Mutating a nanobody against a thioredoxin-like fold protein

The target, a thioredoxin-like fold domain-containing protein from Luminiphilus syltensis (possibly one domain of it): MAIDAHSSEAQLLLVFSEQCGACQKFESEVGPIYGKTALAEAMPLTKITIEEWREGHHNLPYEELGPVFGTPTFIQIIDGKEVDRITGYTNDELFWLGVARMENRLGHSP

The starting binder, a 114-residue nanobody: QVQLVESGGGLVQAEGSLRLSCLVSGDVSFNNNVGWYRQAPGKQREFVARIGSRGRTKYADSVRGRFTISKDNSKKTLYLQMGSLQPEDTAVYYCRLYSYDNYWGQGTQVTVSS

The predicted pose of the binder on its target:
């Protein structure tokens, strides 16, 4: 399936758990500011629980998603298909580095 | 703050049609996925249909071919055109905005009589 970079629909999907410490750390460090970044306009962040993922991931407008083994997991989705992911969260610096890789893909998609 | 208000539910006979609307108010953009869920008495809430920011759609198998989801980004309104309604479609229908905080409406009752 070819990706149409000129009309691509991109998003960042966060699969999380409310009992997950790393998820709570992400929420405190990045959650309040992600939506204020220029990147969020091109790649908005959507949060779903790991429980919803397991019950309803087939009911999302996504195809060819890999399995999720732990939380948090961040999945870059372009035109309904997974193209990259970040597993886990250590700190905001490493998160933004991973997201910069994802942003690079948006700018250079054929 | 973000609010979702459903409307258009009611009582309809089998094989009839209804059009549900969901008005989304607050500071949101058209780049979010939005969708419909439903919950029949005694059952878990189930997915019905979803539409993405650029119009990609997905439907539950049970409604495919009978229901059509659409939205108007300028009016922040989500629609569900329901045709060929059956008693099994009786439920409270909820709209959902997929976002970081996720928002749900209060629901609108659809009752399909035989």
């Amino acid at each position: 399936m070819a990706i149409d970079a000129h009309s691509s629909e991109a998003q960042l999907l966060l699969v999380f758990s409310e009992q997950c410490g790393a998820c709570q750390k992400f929420e405190s460090e990045v959650g309040p500011i992600y939506g204020k970044t220029a990147l969020a306009e091109a790649m908005p962040l959507t949060k779903i629980t790991i429980e919803e993922w397991r019950e309803g991931h087939h009911n999302l407008p996504y195809e060819e998603l890999g399995p999720v083994f732990g939380t948090p997991t961040f999945i870059q989705i372009i035109d309904g298909k997974e193209v990259d992911r970040i597993t886990g969260y250590t700190n905001d610096e490493l998160f933004w580095l991973g997201v910069a890789r994802m942003e690079n893909r948006l700018g250079h998609s054929p | 703050q973000v609010q979702l208000v459903e409307s258009g539910g009611g009582l309809v006979q089998a094989e009839g049609s209804l059009r549900l609307s969901c008005l989304v108010s607050g500071d949101v953009s058209f780049n979010n996925n939005v969708g419909w869920y439903r919950q029949a008495p005694g059952k878990q809430r189930e997915f019905v249909a979803r539409i993405g920011s650029r119009g990609r759609t997905k439907y539950a198998d049970s409604v495919r071919g009978r229901f059509t989801i659409s939205k108007d980004n300028s009016k922040k309104t989500l629609y569900l055109q329901m045709g060929s309604l059956q008693p099994e479609d009786t439920a409270v229908y909820y709209c959902r905005l997929y976002s970081y905080d996720n928002y749900w409406g209060q629901g609108t009752q659809v009752t399909v009589s035989s």

The site was rich in acidic residues. It included target loops bearing Glu9, Asn59 to Glu63 and Asp79, a strand from Leu45 to Ile48, and helical residues such as Glu27, Gly31 and Glu52. At the start, the binder's CDR2 loop lay against target Glu9 and Pro61, while CDR3 paired its backbone with the strand and reached Glu52. Numbering runs sequentially along each chain and follows no antibody scheme.

All structures and binding outcomes here were computational estimates, and none was measured. Each mutant was built on the current lead, initially the starting binder, and compared with it.

1. Tyr98Phe, in CDR3, was predicted to strengthen binding. The tyrosine had only grazed target Thr46, whereas the phenylalanine rested against Pro61 and hydrogen bonded to Thr46 through its backbone. A ring without a hydroxyl may have settled more easily beside the nonpolar proline. This mutant became the current lead.

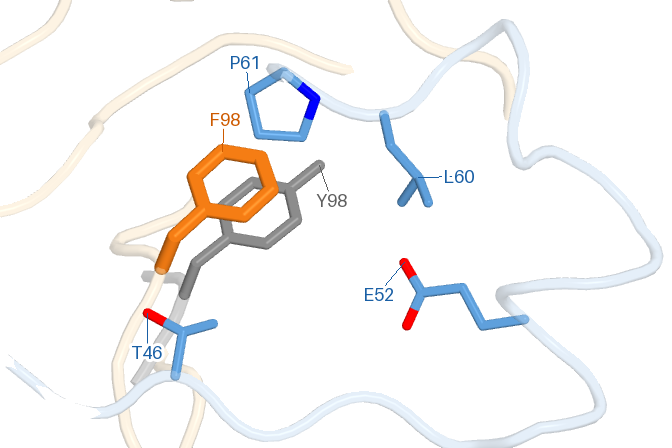
Tyr98Phe near target Thr46, Glu52, Leu60 and Pro61, with the old side chain gray, the new one orange and target residues blue. Here and below, any dashes link polar atoms that lie close in one sampled model; the text goes by what most predictions agree on, which may be fewer bonds.

2. Phe98Ile was predicted to weaken binding greatly. The mutant could not be placed reliably on the target, so its contacts were unknown. Isoleucine is hydrophobic too, but it is shorter and branches near the backbone, and it probably could not replace a flat ring against target Pro61. Phe98 stayed.

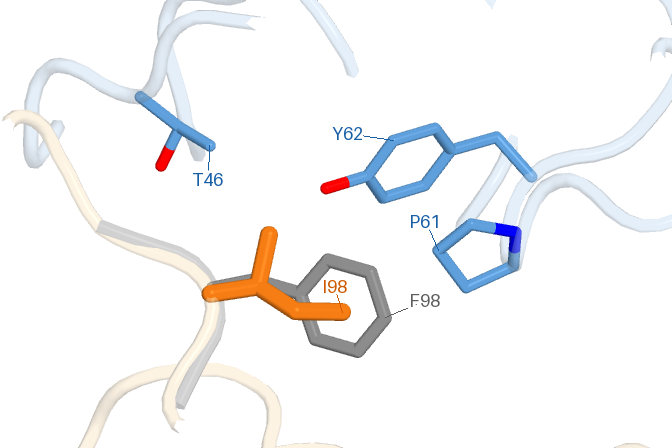
Phe98Ile beside target Thr46, Pro61 and Tyr62.

3. With Arg56Phe, in CDR2, predicted binding weakened. The phenylalanine kept the contacts with target Glu9 but gave up the arginine's salt bridge to Glu63 and its contacts with Asp79. Binder Arg50 and Lys58 gained salt bridges while losing hydrogen bonds to the backbone of target Leu60 to Tyr62. The rigid ring may have fitted poorly here and shifted its neighbours. The mutation was dropped.

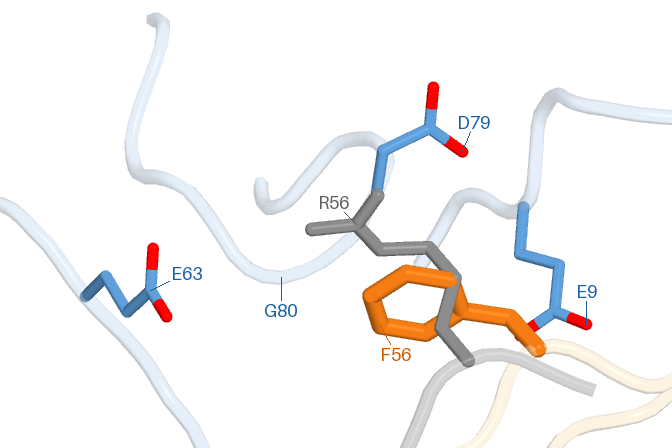
Arg56Phe among target Glu9, Glu63, Asp79 and Gly80.

4. Asn102Tyr, in CDR3, was expected to weaken binding sharply. The asparagine had hydrogen bonded to the backbone of target Lys47, and the mutant gave no dependable model of the complex. A small amide suits the exposed edge of a strand, where a bulky ring may have lacked room. Asn102 was retained.

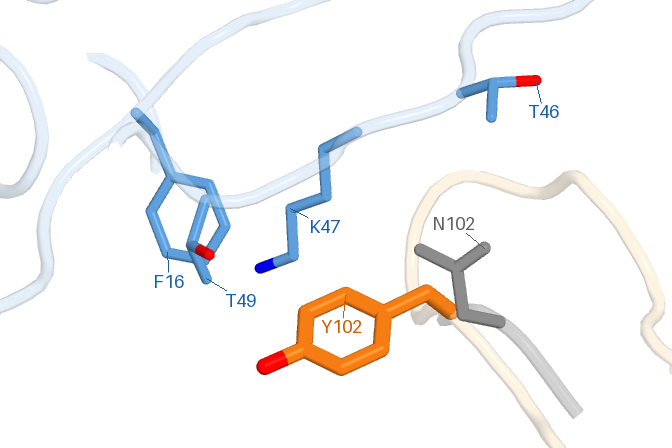
Asn102Tyr near target Phe16, Thr46, Lys47 and Thr49.

5. Arg56Leu and Ser99Ala together were predicted to strengthen binding. Leu56 lost the salt bridge to target Glu63 but, unlike phenylalanine, stayed against both Glu9 and Asp79. The backbone of residue 99 switched its hydrogen bond from target Lys47 to Thr46, and binder Tyr100 took up the pairing with Lys47. New salt bridges joined binder Asp101 to Lys47 and binder Arg50 to Glu9, although binder Lys58 lost its bond to target Leu60. Neither mutation could be credited alone, and both entered the current lead.

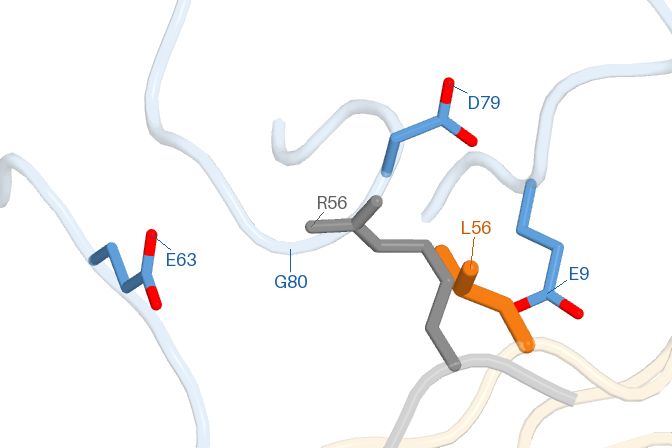
Arg56Leu among target Glu9, Glu63, Asp79 and Gly80.

6. A large loss of predicted binding followed Tyr100Leu, in CDR3. The tyrosine had spanned the target's strand and a helix, touching Leu45, Lys47 and Gly31 and hydrogen bonding to Glu27. Leucine touched only the strand, and backbone bonds from the binder to Lys47 and Thr46 disappeared. The position seemed to need a polar side chain able to reach the helix, and Tyr100 was kept.

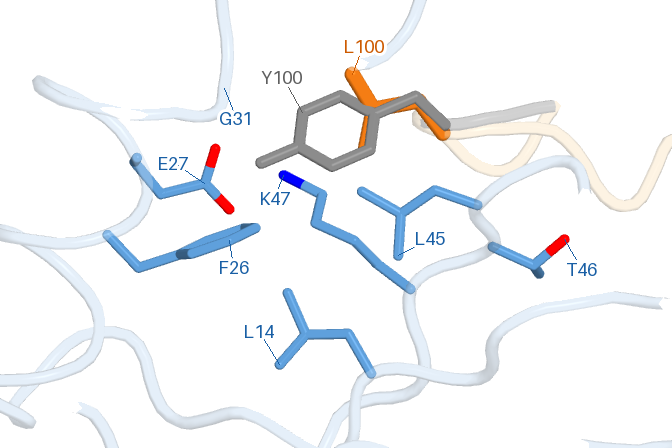
Tyr100Leu with target Phe26, Glu27, Gly31 and Leu45 to Lys47.

7. Gly52Glu, in CDR2, was predicted to weaken binding severely. Glycine had made only faint contact with target Glu9, and the mutation pressed a second negative charge against that residue. Binder Arg50 lost its salt bridge to Glu9, while binder Leu56 and Lys58 came away from target Asp79 and Pro61. Repulsion and crowding probably both contributed, and the glycine remained.

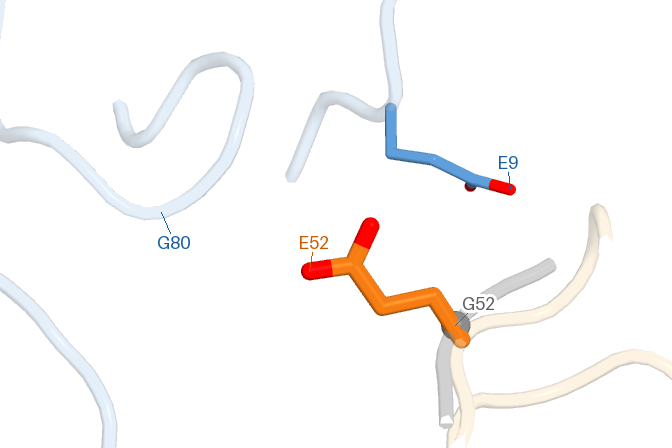
Binder Gly52Glu next to target Glu9 and Gly80.

8. Asn32Tyr, in CDR1, left predicted binding about the same. The ring made fuller contact with target Pro44 than the asparagine had, but binder Ala99 lost its backbone hydrogen bond to target Thr46. The gain and loss may have cancelled, and the mutation was not carried forward.

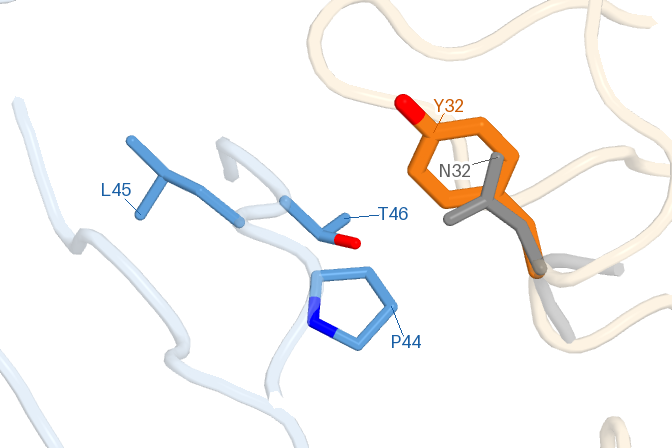
Asn32Tyr beside target Pro44, Leu45 and Thr46.

9. Combining Arg50Leu with Arg54Lys in CDR2 was predicted to weaken binding greatly. Lys54 reproduced the arginine's contacts with target Ser7, Ser8 and Glu9. Leu50 still touched target Pro61 but could not form the salt bridge to Glu9, and binder Asn33 lost a hydrogen bond to target Gln11. The contacts pointed to position 50, though this pair alone could not establish that. Both mutations were discarded.

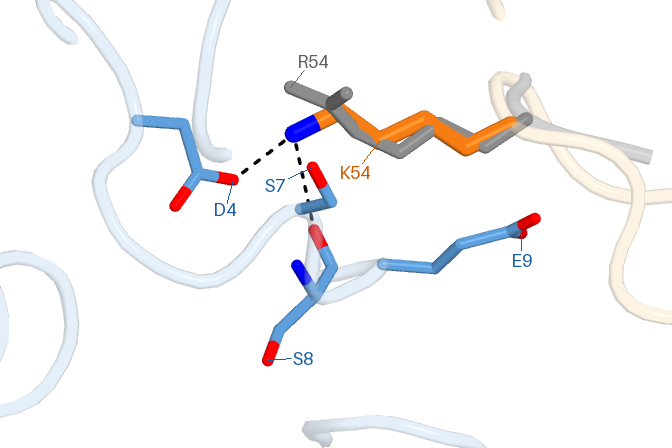
Arg54Lys near target Asp4, Ser7, Ser8 and Glu9.

10. For Ser53Asn, in CDR2, the prediction was stronger binding. The serine's backbone hydrogen bond to target Glu9 gave way to light contacts with Glu9, Ala10, Gln11, Glu41 and Pro44. Binder Lys58 regained its bond to the backbone of target Leu60, while binder Phe98 lost its bond to Thr46. These exchanges did not clearly explain the gain. Asn53 joined the current lead.

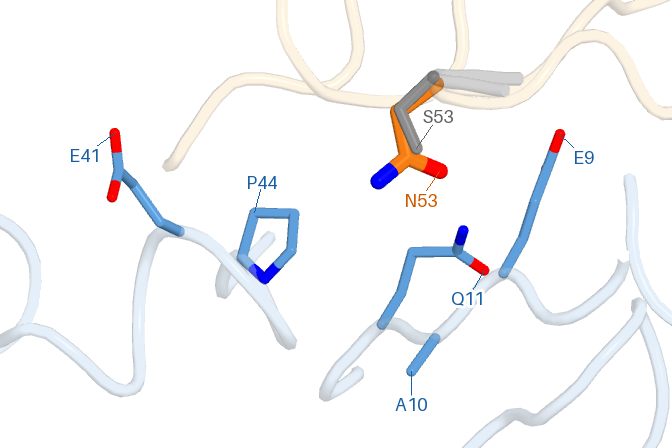
Ser53Asn among target Glu9, Ala10, Gln11, Glu41 and Pro44.

11. Arg54Lys, now on its own, made little difference to predicted binding. Lysine kept the positive charge and the contacts with target Glu9, while giving up those with His6 and Ser8. This tolerance suggested that Arg50Leu had caused the loss in mutant 9, although the lead had since changed at position 53. Arg54 stayed.

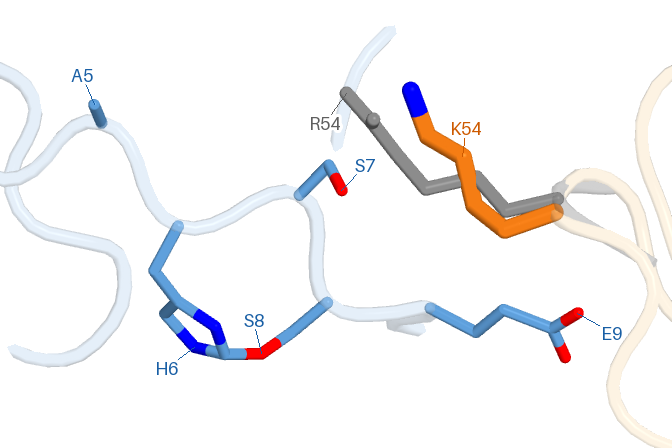
Arg54Lys alongside target Ala5 to Glu9.

12. Phe98Leu with Tyr100Pro was predicted to weaken binding drastically. No trustworthy placement emerged for this mutant, which removed the rings that had lain against target Pro61 and the Glu27 helix. Proline also lacks the backbone NH used in strand pairing. Either mutation could have been responsible, and neither was kept.

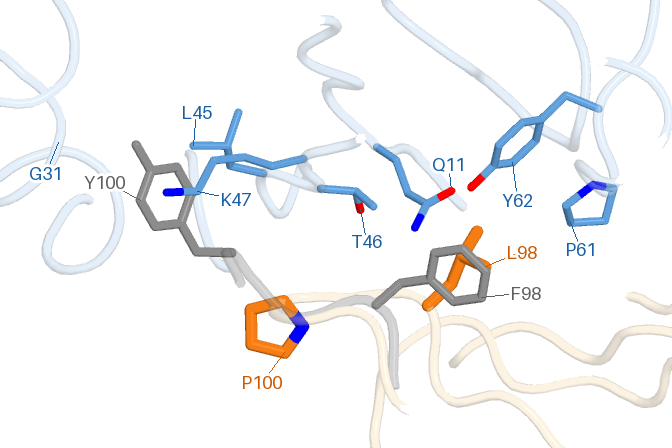
Phe98Leu and Tyr100Pro with target Gly31, Leu45 to Lys47, Pro61 and Tyr62.

13. Predicted binding was much weaker with Arg96Trp, in CDR3. The arginine had formed a salt bridge with target Glu52, and the mutant's position on the target was too uncertain to interpret. Tryptophan offers no countercharge and is far broader, so both lost attraction and poor fit were plausible causes. The current lead kept Arg96.

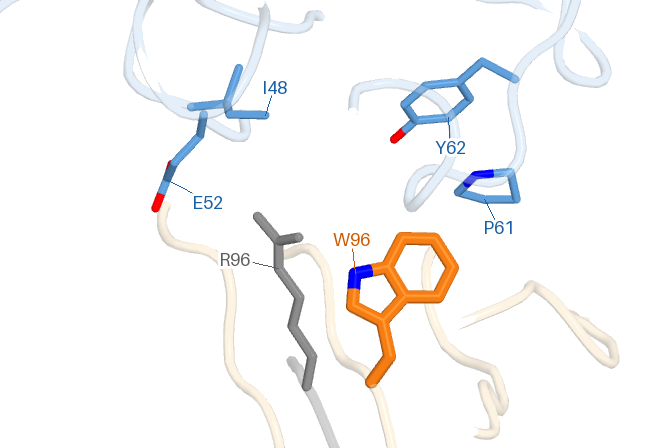
Arg96Trp near target Ile48, Glu52, Pro61 and Tyr62.

14. Tyr100His was predicted to leave binding essentially unchanged. Like tyrosine, histidine hydrogen bonded to target Glu27 and touched Gly31, Leu45 and Lys47, and its backbone paired with both Leu45 and Lys47. Set against leucine in mutant 6, this suggested that a polar ring reaching the helix mattered more than hydrophobicity. With no clear gain, Tyr100 remained.

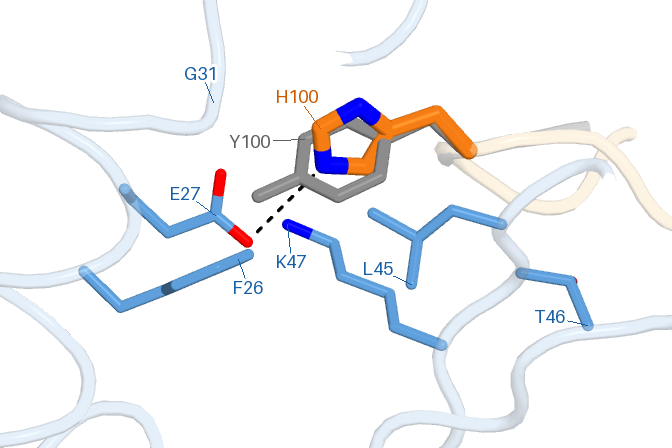
Tyr100His with target Phe26, Glu27, Gly31 and Leu45 to Lys47.

15. Arg54Glu was expected to weaken binding greatly. The arginine had lain along target His6, Ser8 and Glu9, and the mutant yielded no reliable complex. Since lysine had been tolerated, the likely problem was a negative charge beside Glu9, much as in mutant 7. The mutation was rejected.

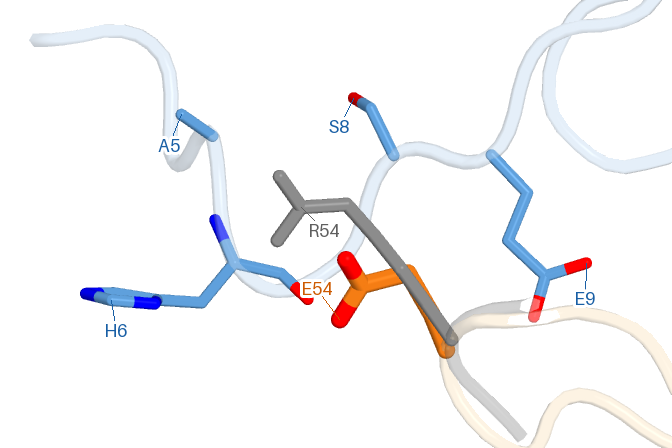
Arg54Glu, laid onto the earlier design's pose, near target Ala5, His6, Ser8 and Glu9.

16. Lys58Arg, in CDR2, weakened predicted binding. Lysine had hydrogen bonded to the backbone of target Leu60 and Tyr62 and rested against Pro61. Arginine traded these contacts for a salt bridge to Glu63, and binder Phe98 regained its bond to target Thr46. The compact lysine tip apparently suited this loop's carbonyl groups better than a broad guanidinium did, so Lys58 was retained.

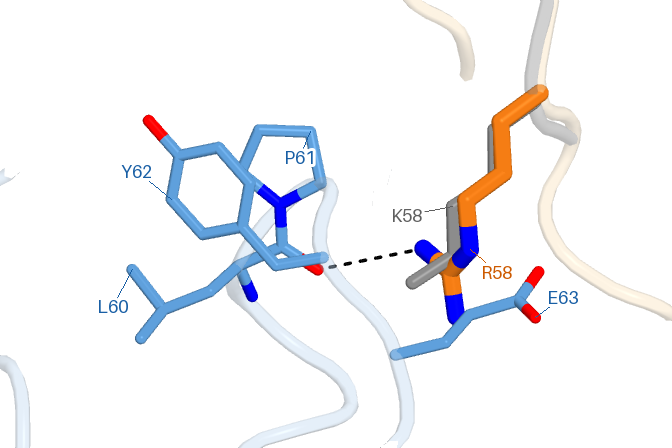
Lys58Arg against target Leu60, Pro61, Tyr62 and Glu63.

17. Asn53Lys and Phe98Tyr together were predicted to weaken binding by a wide margin. Lys53 hydrogen bonded to the backbone of target Glu41, and Tyr98 kept the contacts with Thr46 and Pro61 while adding a backbone bond to Thr46. Binder Lys58 lost its bond to target Leu60, but the contacts hardly accounted for so large a fall. Mutant 1 had also favored phenylalanine over tyrosine, yet each mutation's share here was unknown. Neither was adopted.

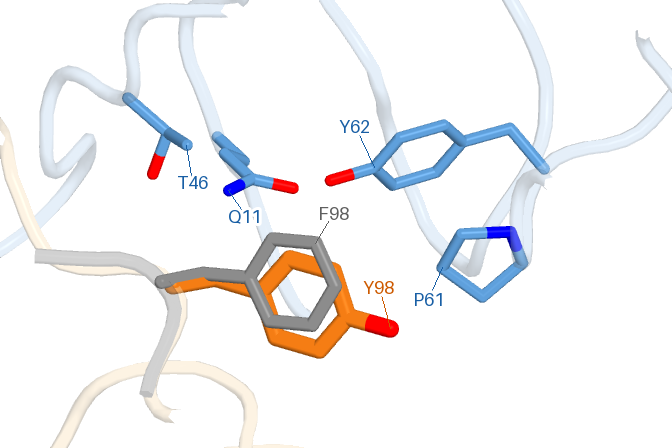
Phe98Tyr with target Gln11, Thr46, Pro61 and Tyr62.

18. Pairing Arg54Leu with Asn102Asp was predicted to weaken binding sharply. Leu54 stayed against target Glu9 but lost the positive charge and the bond to Ser8. Asp102 lost the bond to target Lys47 and brought a negative charge near Glu52. Binder Arg50 and Lys58 also let go of the backbone of target Leu60 to Tyr62, despite new bonds elsewhere to Glu63 and Thr46. Both mutations plausibly worsened the charge match, but their effects were not separated, and both were dropped.

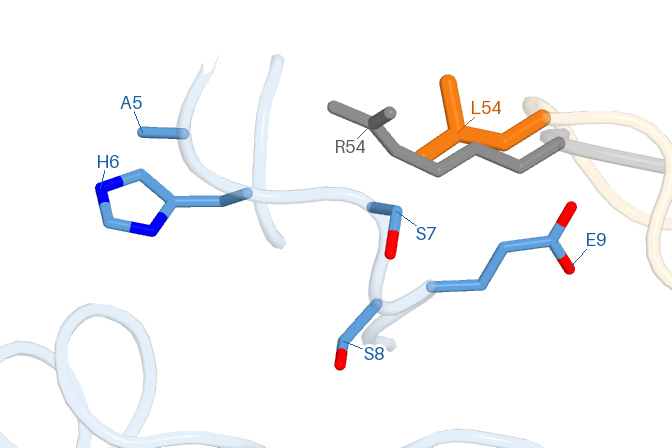
Arg54Leu alongside target Ala5 to Glu9.

The best design overall was mutant 10, carrying Ser53Asn, Arg56Leu, Tyr98Phe and Ser99Ala. Its interface was modelled with confidence, and it was predicted to bind far more strongly than the starting binder.

Its sequence: QVQLVESGGGLVQAEGSLRLSCLVSGDVSFNNNVGWYRQAPGKQREFVARIGNRGLTKYADSVRGRFTISKDNSKKTLYLQMGSLQPEDTAVYYCRLFAYDNYWGQGTQVTVSS

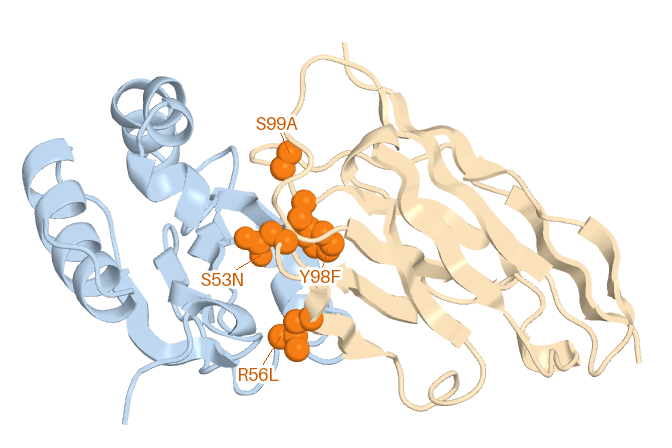
The whole final complex, with the target pale blue, the binder pale orange and side chains that differ from the start shown as orange spheres.

In CDR3, the predictions favored arginine at 96 to meet target Glu52, phenylalanine at 98 against Thr46 and Pro61, and tyrosine or histidine at 100 to reach Glu27 while pairing with the strand. They also favored the small, neutral Asn102 at the backbone of target Lys47, with binder Asp101 meeting that lysine's charge.

In CDR2, they favored positive residues around target Glu9, namely arginine at 50 and arginine or lysine at 54, together with glycine at 52 and asparagine at 53. Lysine at 58 suited the backbone of target Leu60 to Tyr62. Leucine at 56 and alanine at 99 were supported only as a pair.

The predictions disfavored acidic side chains close to target Glu9 and possibly Glu52, aliphatic replacements for the rings at 98 and 100, and bulky rings at 56, 96 or 102. They also warned against assuming that any added salt bridge helps: every mutant that gained one to target Glu63 lost hydrogen bonds to the adjoining backbone and was predicted to bind more weakly.